How a nanobody meets a PIN domain: working through its interface one edit at a time

The target is a PIN domain-containing protein from Sphingomonadales, a bacterial order; the sequence used here may be one domain of it. PIN domains are a widespread family, and many of them cut RNA. The binder is a nanobody of 125 residues, numbered straight along its chain.

Target sequence: MIDAQFDSDILIDALNGVEAARGEIRRAGRKSISRVSWTEVMSAADPASVKAVEAFLGCFQVEEIGDAVARRAAALRAERKGLTLADAFVLATAQISGRILVTRNIKVFPASMPGIRVPYTL

Starting design: QVQLQESGGGTVQPGGSLKLSCSAAPETDIDDYAMGWFRQAPGQEREFVAGILLFLGVTYYADSVKGRFTISRDNAMNAVYLQMNSVKAEDTAVYYCAAKESLIRTRSGRLEYYWGQGTQVTVSS

Here is the predicted structure of the unmutated complex.
């Protein structure tokens, strides 16, 4: 596994002290997150810990939503009517950047799906 | 139970340097925590100074100390340090080491720090 994109649930687990999540992040080569995942994690930060959470997120390359990602997300939503816009952007970001999406959200991203890694269950 | 012990406080002249240490008991692996330093001057609220997320080694600082203070760790000693350079009179305070398990707001609770006893730093001529 060379390059990985981490979904917000993995990031939140790591910030909550879940060792399995921390291990996944430490073992990754180049680490990335979508801007959507950045936003979700920042919105969950304890107010007293915002600087710490920003510093944590600064360890990841943040992938922005550009034209290619937006076009891919639109196609994904057209194919899956129940796929939220946020999840479409997350998946599209990983696909456009050629990264494995690391997540626990098996309801949306089953482990059998190409390009998905589900590293642990809670 | 996280138990933290600060040391290294004392009197230092303006412009001088001082290094504070915080050791955790052996049963506490500091890599599991967000570690940090806070300070409290008489009559004031405790304020954040510097922090480190040990599982990734990332550091962050209050604006008032950026460029002057450096937080670091020593895993062999299970300790974090605060190097205080170019100290000013307004740096006079009791300095507290702190550890926090979780940085994310939860539905059920407050996120609380574990605190050391504090070490006095006095900046005087």

The starting design sits on a patch of target helices joined by short loops. From the binder's CDR2, L53, F55, L56, V58 and Y60 lie against a mostly nonpolar helical surface that includes the target's A14, I25, A55, F56 and C59, with target K51 at one edge, where framework residue F48 also rests. CDR3 covers the other side. There, binder L103 and R105 form backbone hydrogen bonds with target D46 and A44, I104 reaches target I12, L15 and A44, S102 hydrogen-bonds to target N16, and K100 makes a salt bridge with target D46.

Every structure and every outcome below is computed, not measured: a structure prediction model scores the interface, and each effect on binding is read from that score. Each mutant is compared with the parent, the best design so far. Try answering each question before reading on.

The first mutant is Y60->F, in CDR2. In the parent, Y60 lies against target K51, A52 and A55. What's the likely effect of Y60->F?

Prediction: Likely no real change, so the parent stays. F60 touches the same three target residues. The edit removes only a hydroxyl and keeps the aromatic ring, which suggests that the ring does most of the work here.

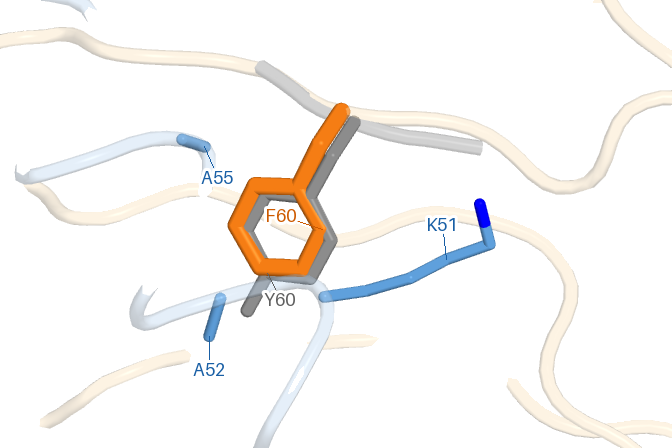
Y60->F in close-up, with the old side chain in gray, the new one in orange and target residues K51, A52 and A55 in blue. Each close-up shows one of several predicted models, with close polar atoms joined by dashes; a bond that most other predictions lack is treated as absent in the text.

Next is R105->L, in CDR3. R105 shares a backbone hydrogen bond with target A44, and its side chain rests on target D46 and P47. Rate R105->L as positive, negative, or null for affinity.

Prediction: Null, most likely; the parent is unchanged. L105 keeps the backbone bond and the contacts with D46 and P47, and adds target A45. A backbone bond can survive a change of side chain, which probably helps explain the tolerance.

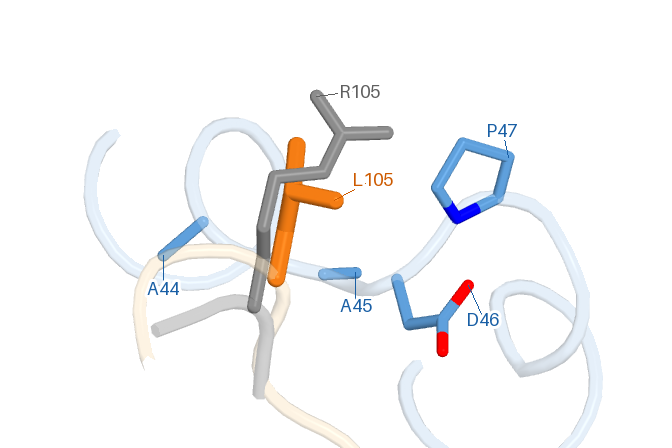
R105->L in close-up, with target residues A44, A45, D46 and P47.

The next mutant is L103->R, near the middle of CDR3. L103 has a backbone hydrogen bond with target D46, while its side chain sits against target S49 and A52. Say whether L103->R hurts or helps the binder's binding to the target.

Prediction: Hurts, and by a large margin. The parent stays. The model settles on no reliable placement for R103, so there are no new contacts to interpret. A plausible reason is that a long, charged side chain suits this small, largely nonpolar spot poorly.

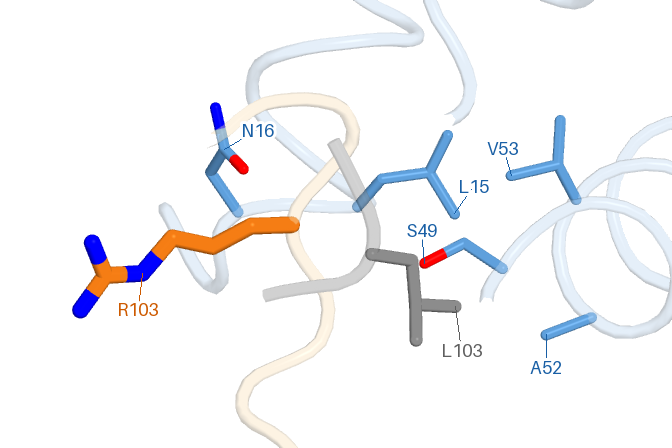
L103->R in close-up, with target residues L15, N16, S49, A52 and V53.

The same leucine, with the same contacts, now becomes asparagine: L103->N. Evaluate L103->N: better binder, worse binder, or equivalent?

Prediction: Worse binder, again by a large margin, and the parent stays. N103 keeps the backbone bond with target D46 and gains a hydrogen bond to target S49, but it no longer touches A52. Elsewhere, binder L56 loses target C59. The new polar bond probably doesn't repay the lost nonpolar contact.

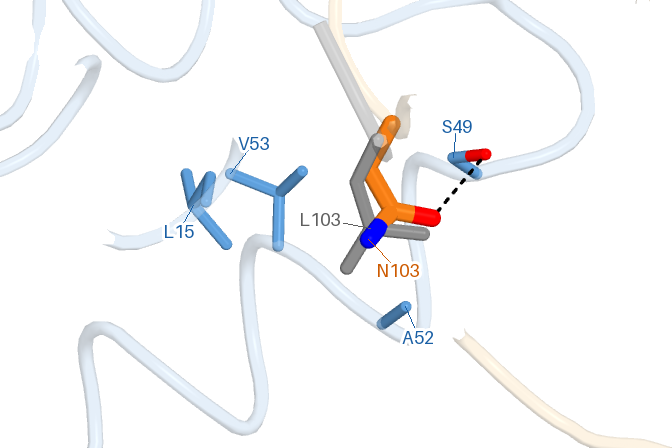
L103->N in close-up, with target residues L15, S49, A52 and V53.

Position 103 is edited once more, from the same parent: L103->K. Classify the effect of L103->K on interface affinity: enhancing, neutral, or detrimental?

Prediction: Detrimental, strongly so. The parent stays. As with arginine, the model gives no trustworthy position for the new side chain. The likely problem is also similar: a positive charge where the parent has a compact, nonpolar group.

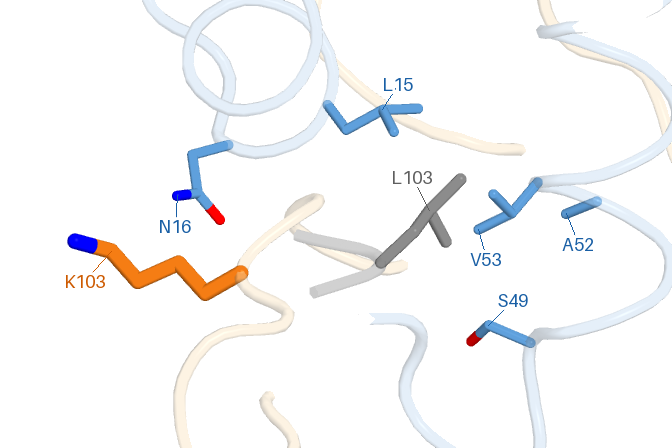
L103->K in close-up, with the variant laid onto the earlier design's pose and target residues L15, N16, S49, A52 and V53.

Now to CDR2 and F55->W. F55 lies against target A14, R22 and F56. Will F55->W let the binder engage the target more strongly?

Prediction: Yes, more strongly. This mutant becomes the new parent, so W55 is carried forward. W55 meets the same three target residues, while binder I104 loses its contact with target I12. Tryptophan is larger than phenylalanine and still aromatic, so it may simply cover more of this surface.

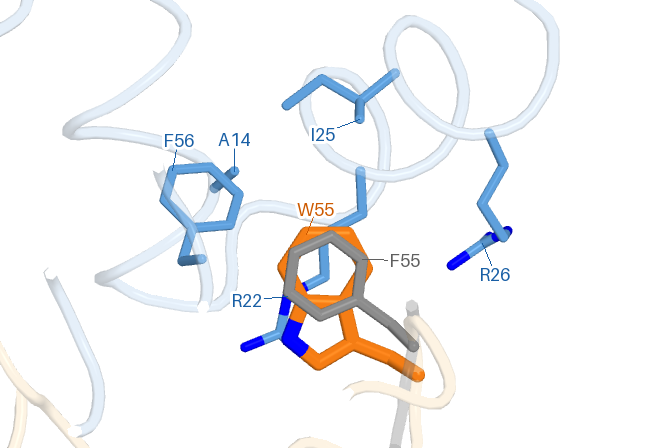
F55->W in close-up, with target residues A14, R22, I25, R26 and F56.

On the W55 parent, the next edit is K100->Y, in CDR3. K100 forms a salt bridge with target D46. What's the likely effect of K100->Y?

Prediction: Likely a loss in binding, and the parent stays. Y100 makes only marginal contact with target S49, although binder L103 now also reaches target L15. Tyrosine carries no positive charge to pair with D46, and losing that pairing is the likeliest reason for the drop.

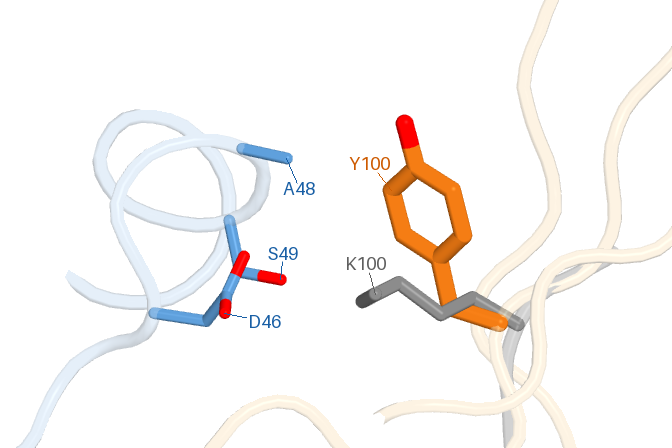
K100->Y in close-up, with target residues D46, A48 and S49.

L103 returns, this time as L103->F. In the parent it still has its backbone bond with target D46 and its contacts with S49 and A52. Rate L103->F as positive, negative, or null for affinity.

Prediction: Negative, most likely, and the fall is large. The parent stays. F103 keeps all of those contacts and adds target L15, and binder I104 gains target I12 and N16. Against that, K100 loses its salt bridge with D46. The contact list doesn't fully explain so steep a fall; the bulkier ring may disturb its surroundings.

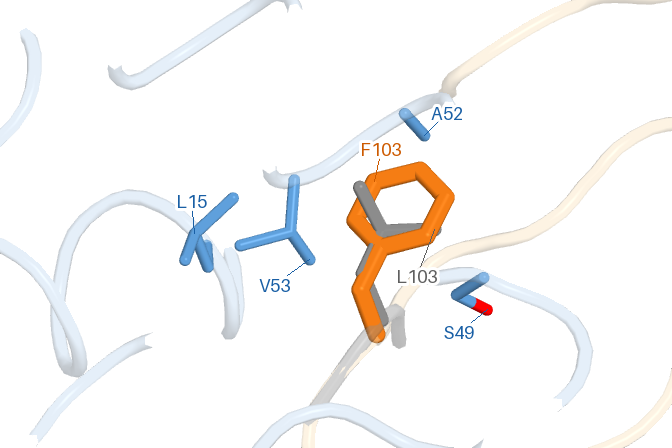
L103->F in close-up, with target residues L15, S49, A52 and V53.

The next mutant is Y60->K. Y60 still rests on target K51, A52 and A55. Say whether Y60->K hurts or helps the binder's binding to the target.

Prediction: Hurts, by a large margin, so the parent stays. K60 has no dependable modelled position. The edit removes the aromatic ring and places a positive charge near target K51, which is also positive; either change could contribute.

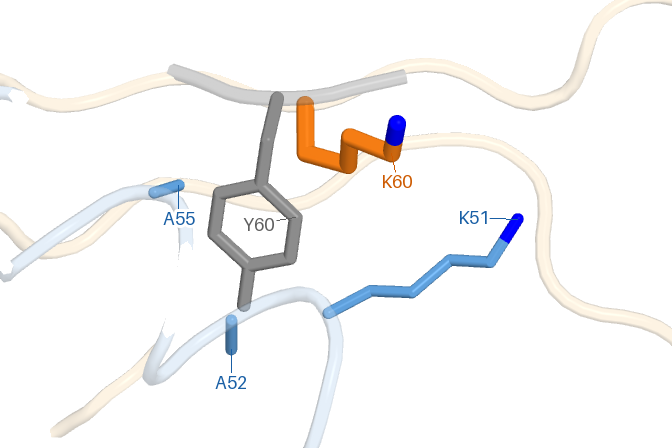
Y60->K on the W55 parent in close-up, with target residues K51, A52 and A55.

In CDR3, S102 forms a hydrogen bond to target N16. The edit is S102->T. Evaluate S102->T: better binder, worse binder, or equivalent?

Prediction: Equivalent, and the parent stays. T102 keeps the hydrogen bond to N16. Threonine has a hydroxyl, as serine does, and the extra methyl group appears to bring neither benefit nor harm.

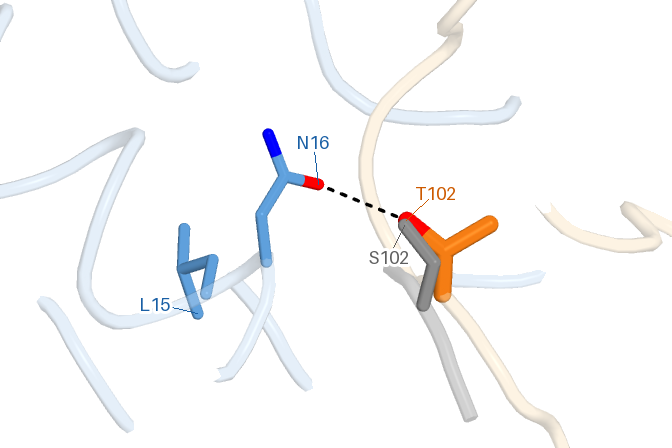
S102->T in close-up, with target residues L15 and N16.

Further along CDR3, S108 sits at the margin of the interface, only just within reach of target N16. The edit is S108->T. Classify the effect of S108->T on interface affinity: enhancing, neutral, or detrimental?

Prediction: Neutral. The parent stays. T108 has no lasting contact with the target. Since the serine contributes so little to begin with, there is probably little to lose.

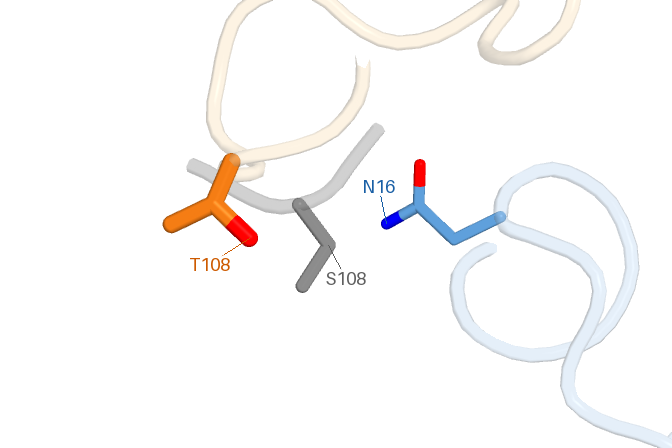
S108->T in close-up, with target residue N16.

Near the end of CDR3, L111 lies against target D46. The edit is L111->N. Will L111->N let the binder engage the target more strongly?

Prediction: Yes, more strongly. This mutant becomes the parent, now carrying both W55 and N111. N111 stays against D46 and adds a hydrogen bond to it. Elsewhere, D32 gains a backbone hydrogen bond to target R22, K100 a hydrogen bond to target S49, and S102 closer contact with target N16. A polar side chain plausibly suits the charged D46 better than leucine does, though the other gains may share in the effect.

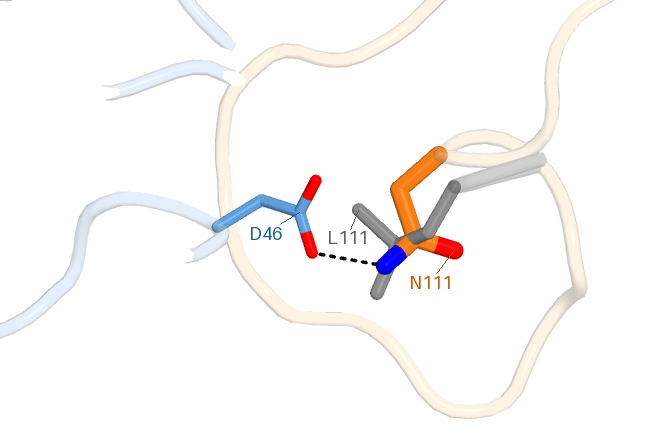
L111->N in close-up, with target residue D46.

On this parent, E101 in CDR3 lies loosely near target L15, N16, G17 and R22. The edit is E101->Q. What's the likely effect of E101->Q?

Prediction: Likely no real change; the parent stays. Q101 has the same loose neighbors, while binder R105 loses a hydrogen bond to the backbone of target A45. Removing the negative charge seems to matter little, perhaps because the original side chain is not firmly engaged.

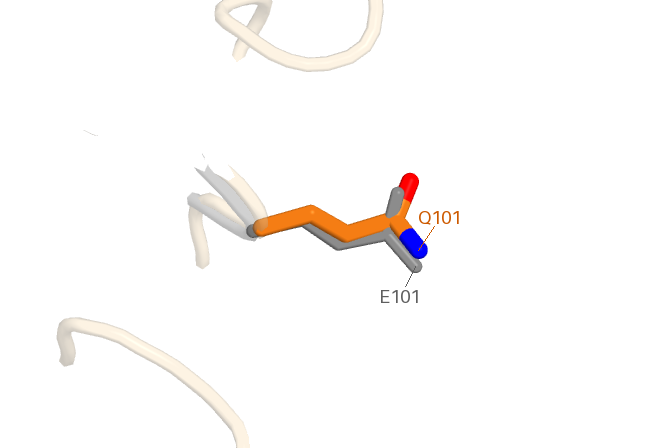
E101->Q in close-up, where no target residue is close enough to be drawn.

D32, in CDR1, uses its backbone to hydrogen-bond to target R22. The edit is D32->K. Rate D32->K as positive, negative, or null for affinity.

Prediction: Null, most likely, and the parent stays. K32 makes the same backbone bond. Reversing the charge beside a positive arginine might look risky, but the contact that the model shows comes from the backbone, which both residues have.

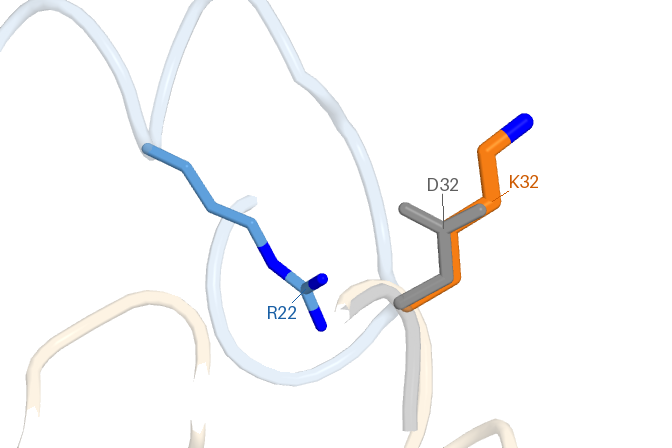
D32->K in close-up, with target residue R22.

Y60, still touching target K51, A52 and A55, is now changed to glutamate: Y60->E. Say whether Y60->E hurts or helps the binder's binding to the target.

Prediction: Hurts, and the parent stays. E60 remains against K51 and A55 and gains a hydrogen bond to the backbone of A52. Elsewhere, F48 loses K51, and L103 trades target A52 for V53. Even with a charge opposite to that of K51, glutamate apparently doesn't make up for the missing aromatic ring.

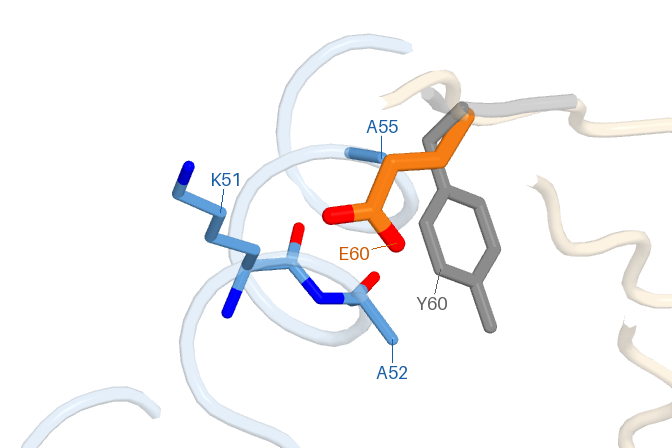
Y60->E in close-up, with target residues K51, A52 and A55.

V58, in CDR2, lies against target A55 and C59. The edit is V58->P. Evaluate V58->P: better binder, worse binder, or equivalent?

Prediction: Equivalent. The parent stays. P58 touches the same two target residues. Both side chains are small and nonpolar, which probably accounts for the match.

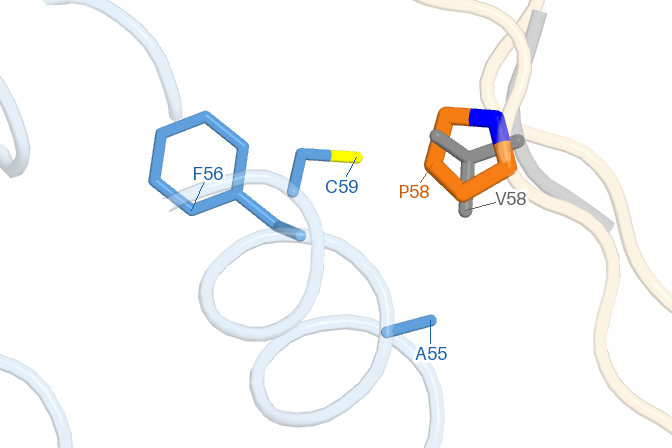
V58->P in close-up, with target residues A55, F56 and C59.

Finally, Y60->K is tried again, now on the parent with W55 and N111. Y60 has its usual contacts with target K51, A52 and A55. Classify the effect of Y60->K on interface affinity: enhancing, neutral, or detrimental?

Prediction: Detrimental, by a large margin, so the parent stays. This time K60 has a modelled position, but it touches only A55. F48 loses K51, K100 loses its hydrogen bond to S49, and S102 loses its closer contact with N16; L56 gains I25 and L103 gains V53. The missing ring and the like charge near K51 again offer a likely explanation.

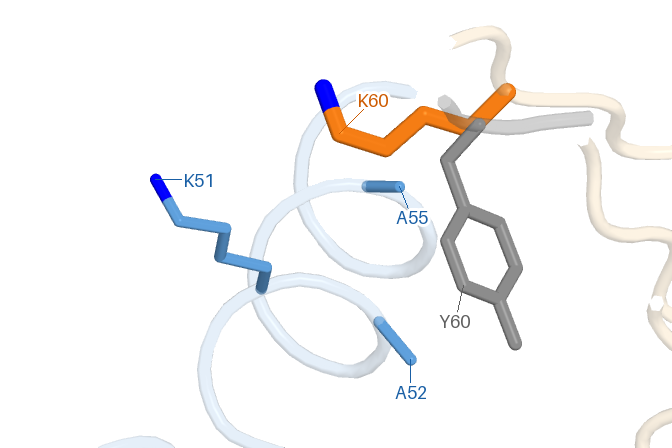
Y60->K on the parent with W55 and N111 in close-up, with target residues K51, A52 and A55.

The best design overall is therefore the starting nanobody with two edits, F55->W and L111->N. It is predicted to bind far better than the start, and the model is confident in its interface.

Final design: QVQLQESGGGTVQPGGSLKLSCSAAPETDIDDYAMGWFRQAPGQEREFVAGILLWLGVTYYADSVKGRFTISRDNAMNAVYLQMNSVKAEDTAVYYCAAKESLIRTRSGRNEYYWGQGTQVTVSS

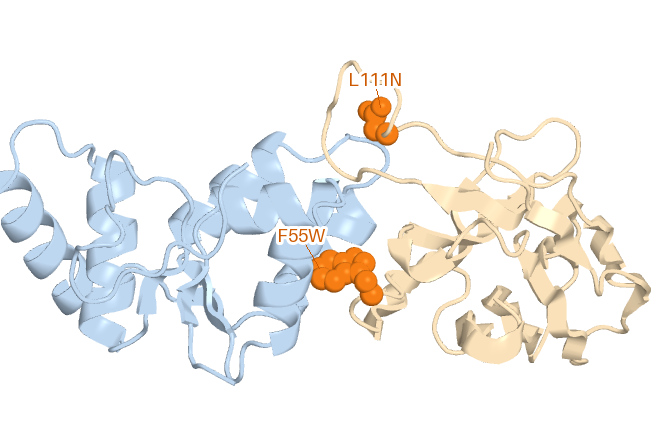
The whole final complex, with the target in pale blue, the binder in pale orange and the side chains that differ from the start as orange spheres.

What does this target want from a binder? The predictions favor a broad nonpolar face from CDR2 against the helices. At 55, a large aromatic side chain is favored, with tryptophan ahead of phenylalanine beside target A14, R22 and F56. At 60, the ring is what counts: phenylalanine matches tyrosine, while lysine and glutamate both lose ground, whatever their charge. At 58, valine and proline serve equally well.

In CDR3, position 103 is the most demanding. Leucine is favored there, and arginine, lysine, asparagine and phenylalanine all fall far behind, so charge, polarity and extra bulk are each best avoided. Around target D46, the predictions favor polar or positive partners: lysine over tyrosine at 100, and asparagine over leucine at 111. Each of those two preferences rests on a single comparison, and other contacts shift along with it.

Positions 32, 101, 102, 105 and 108 each tolerate the one edit tried, which doesn't show that they would accept any residue. At 32 and 105, the backbone bonds persist through the change of side chain. At 102, both residues tried keep a hydroxyl for target N16, and that remains the safer choice.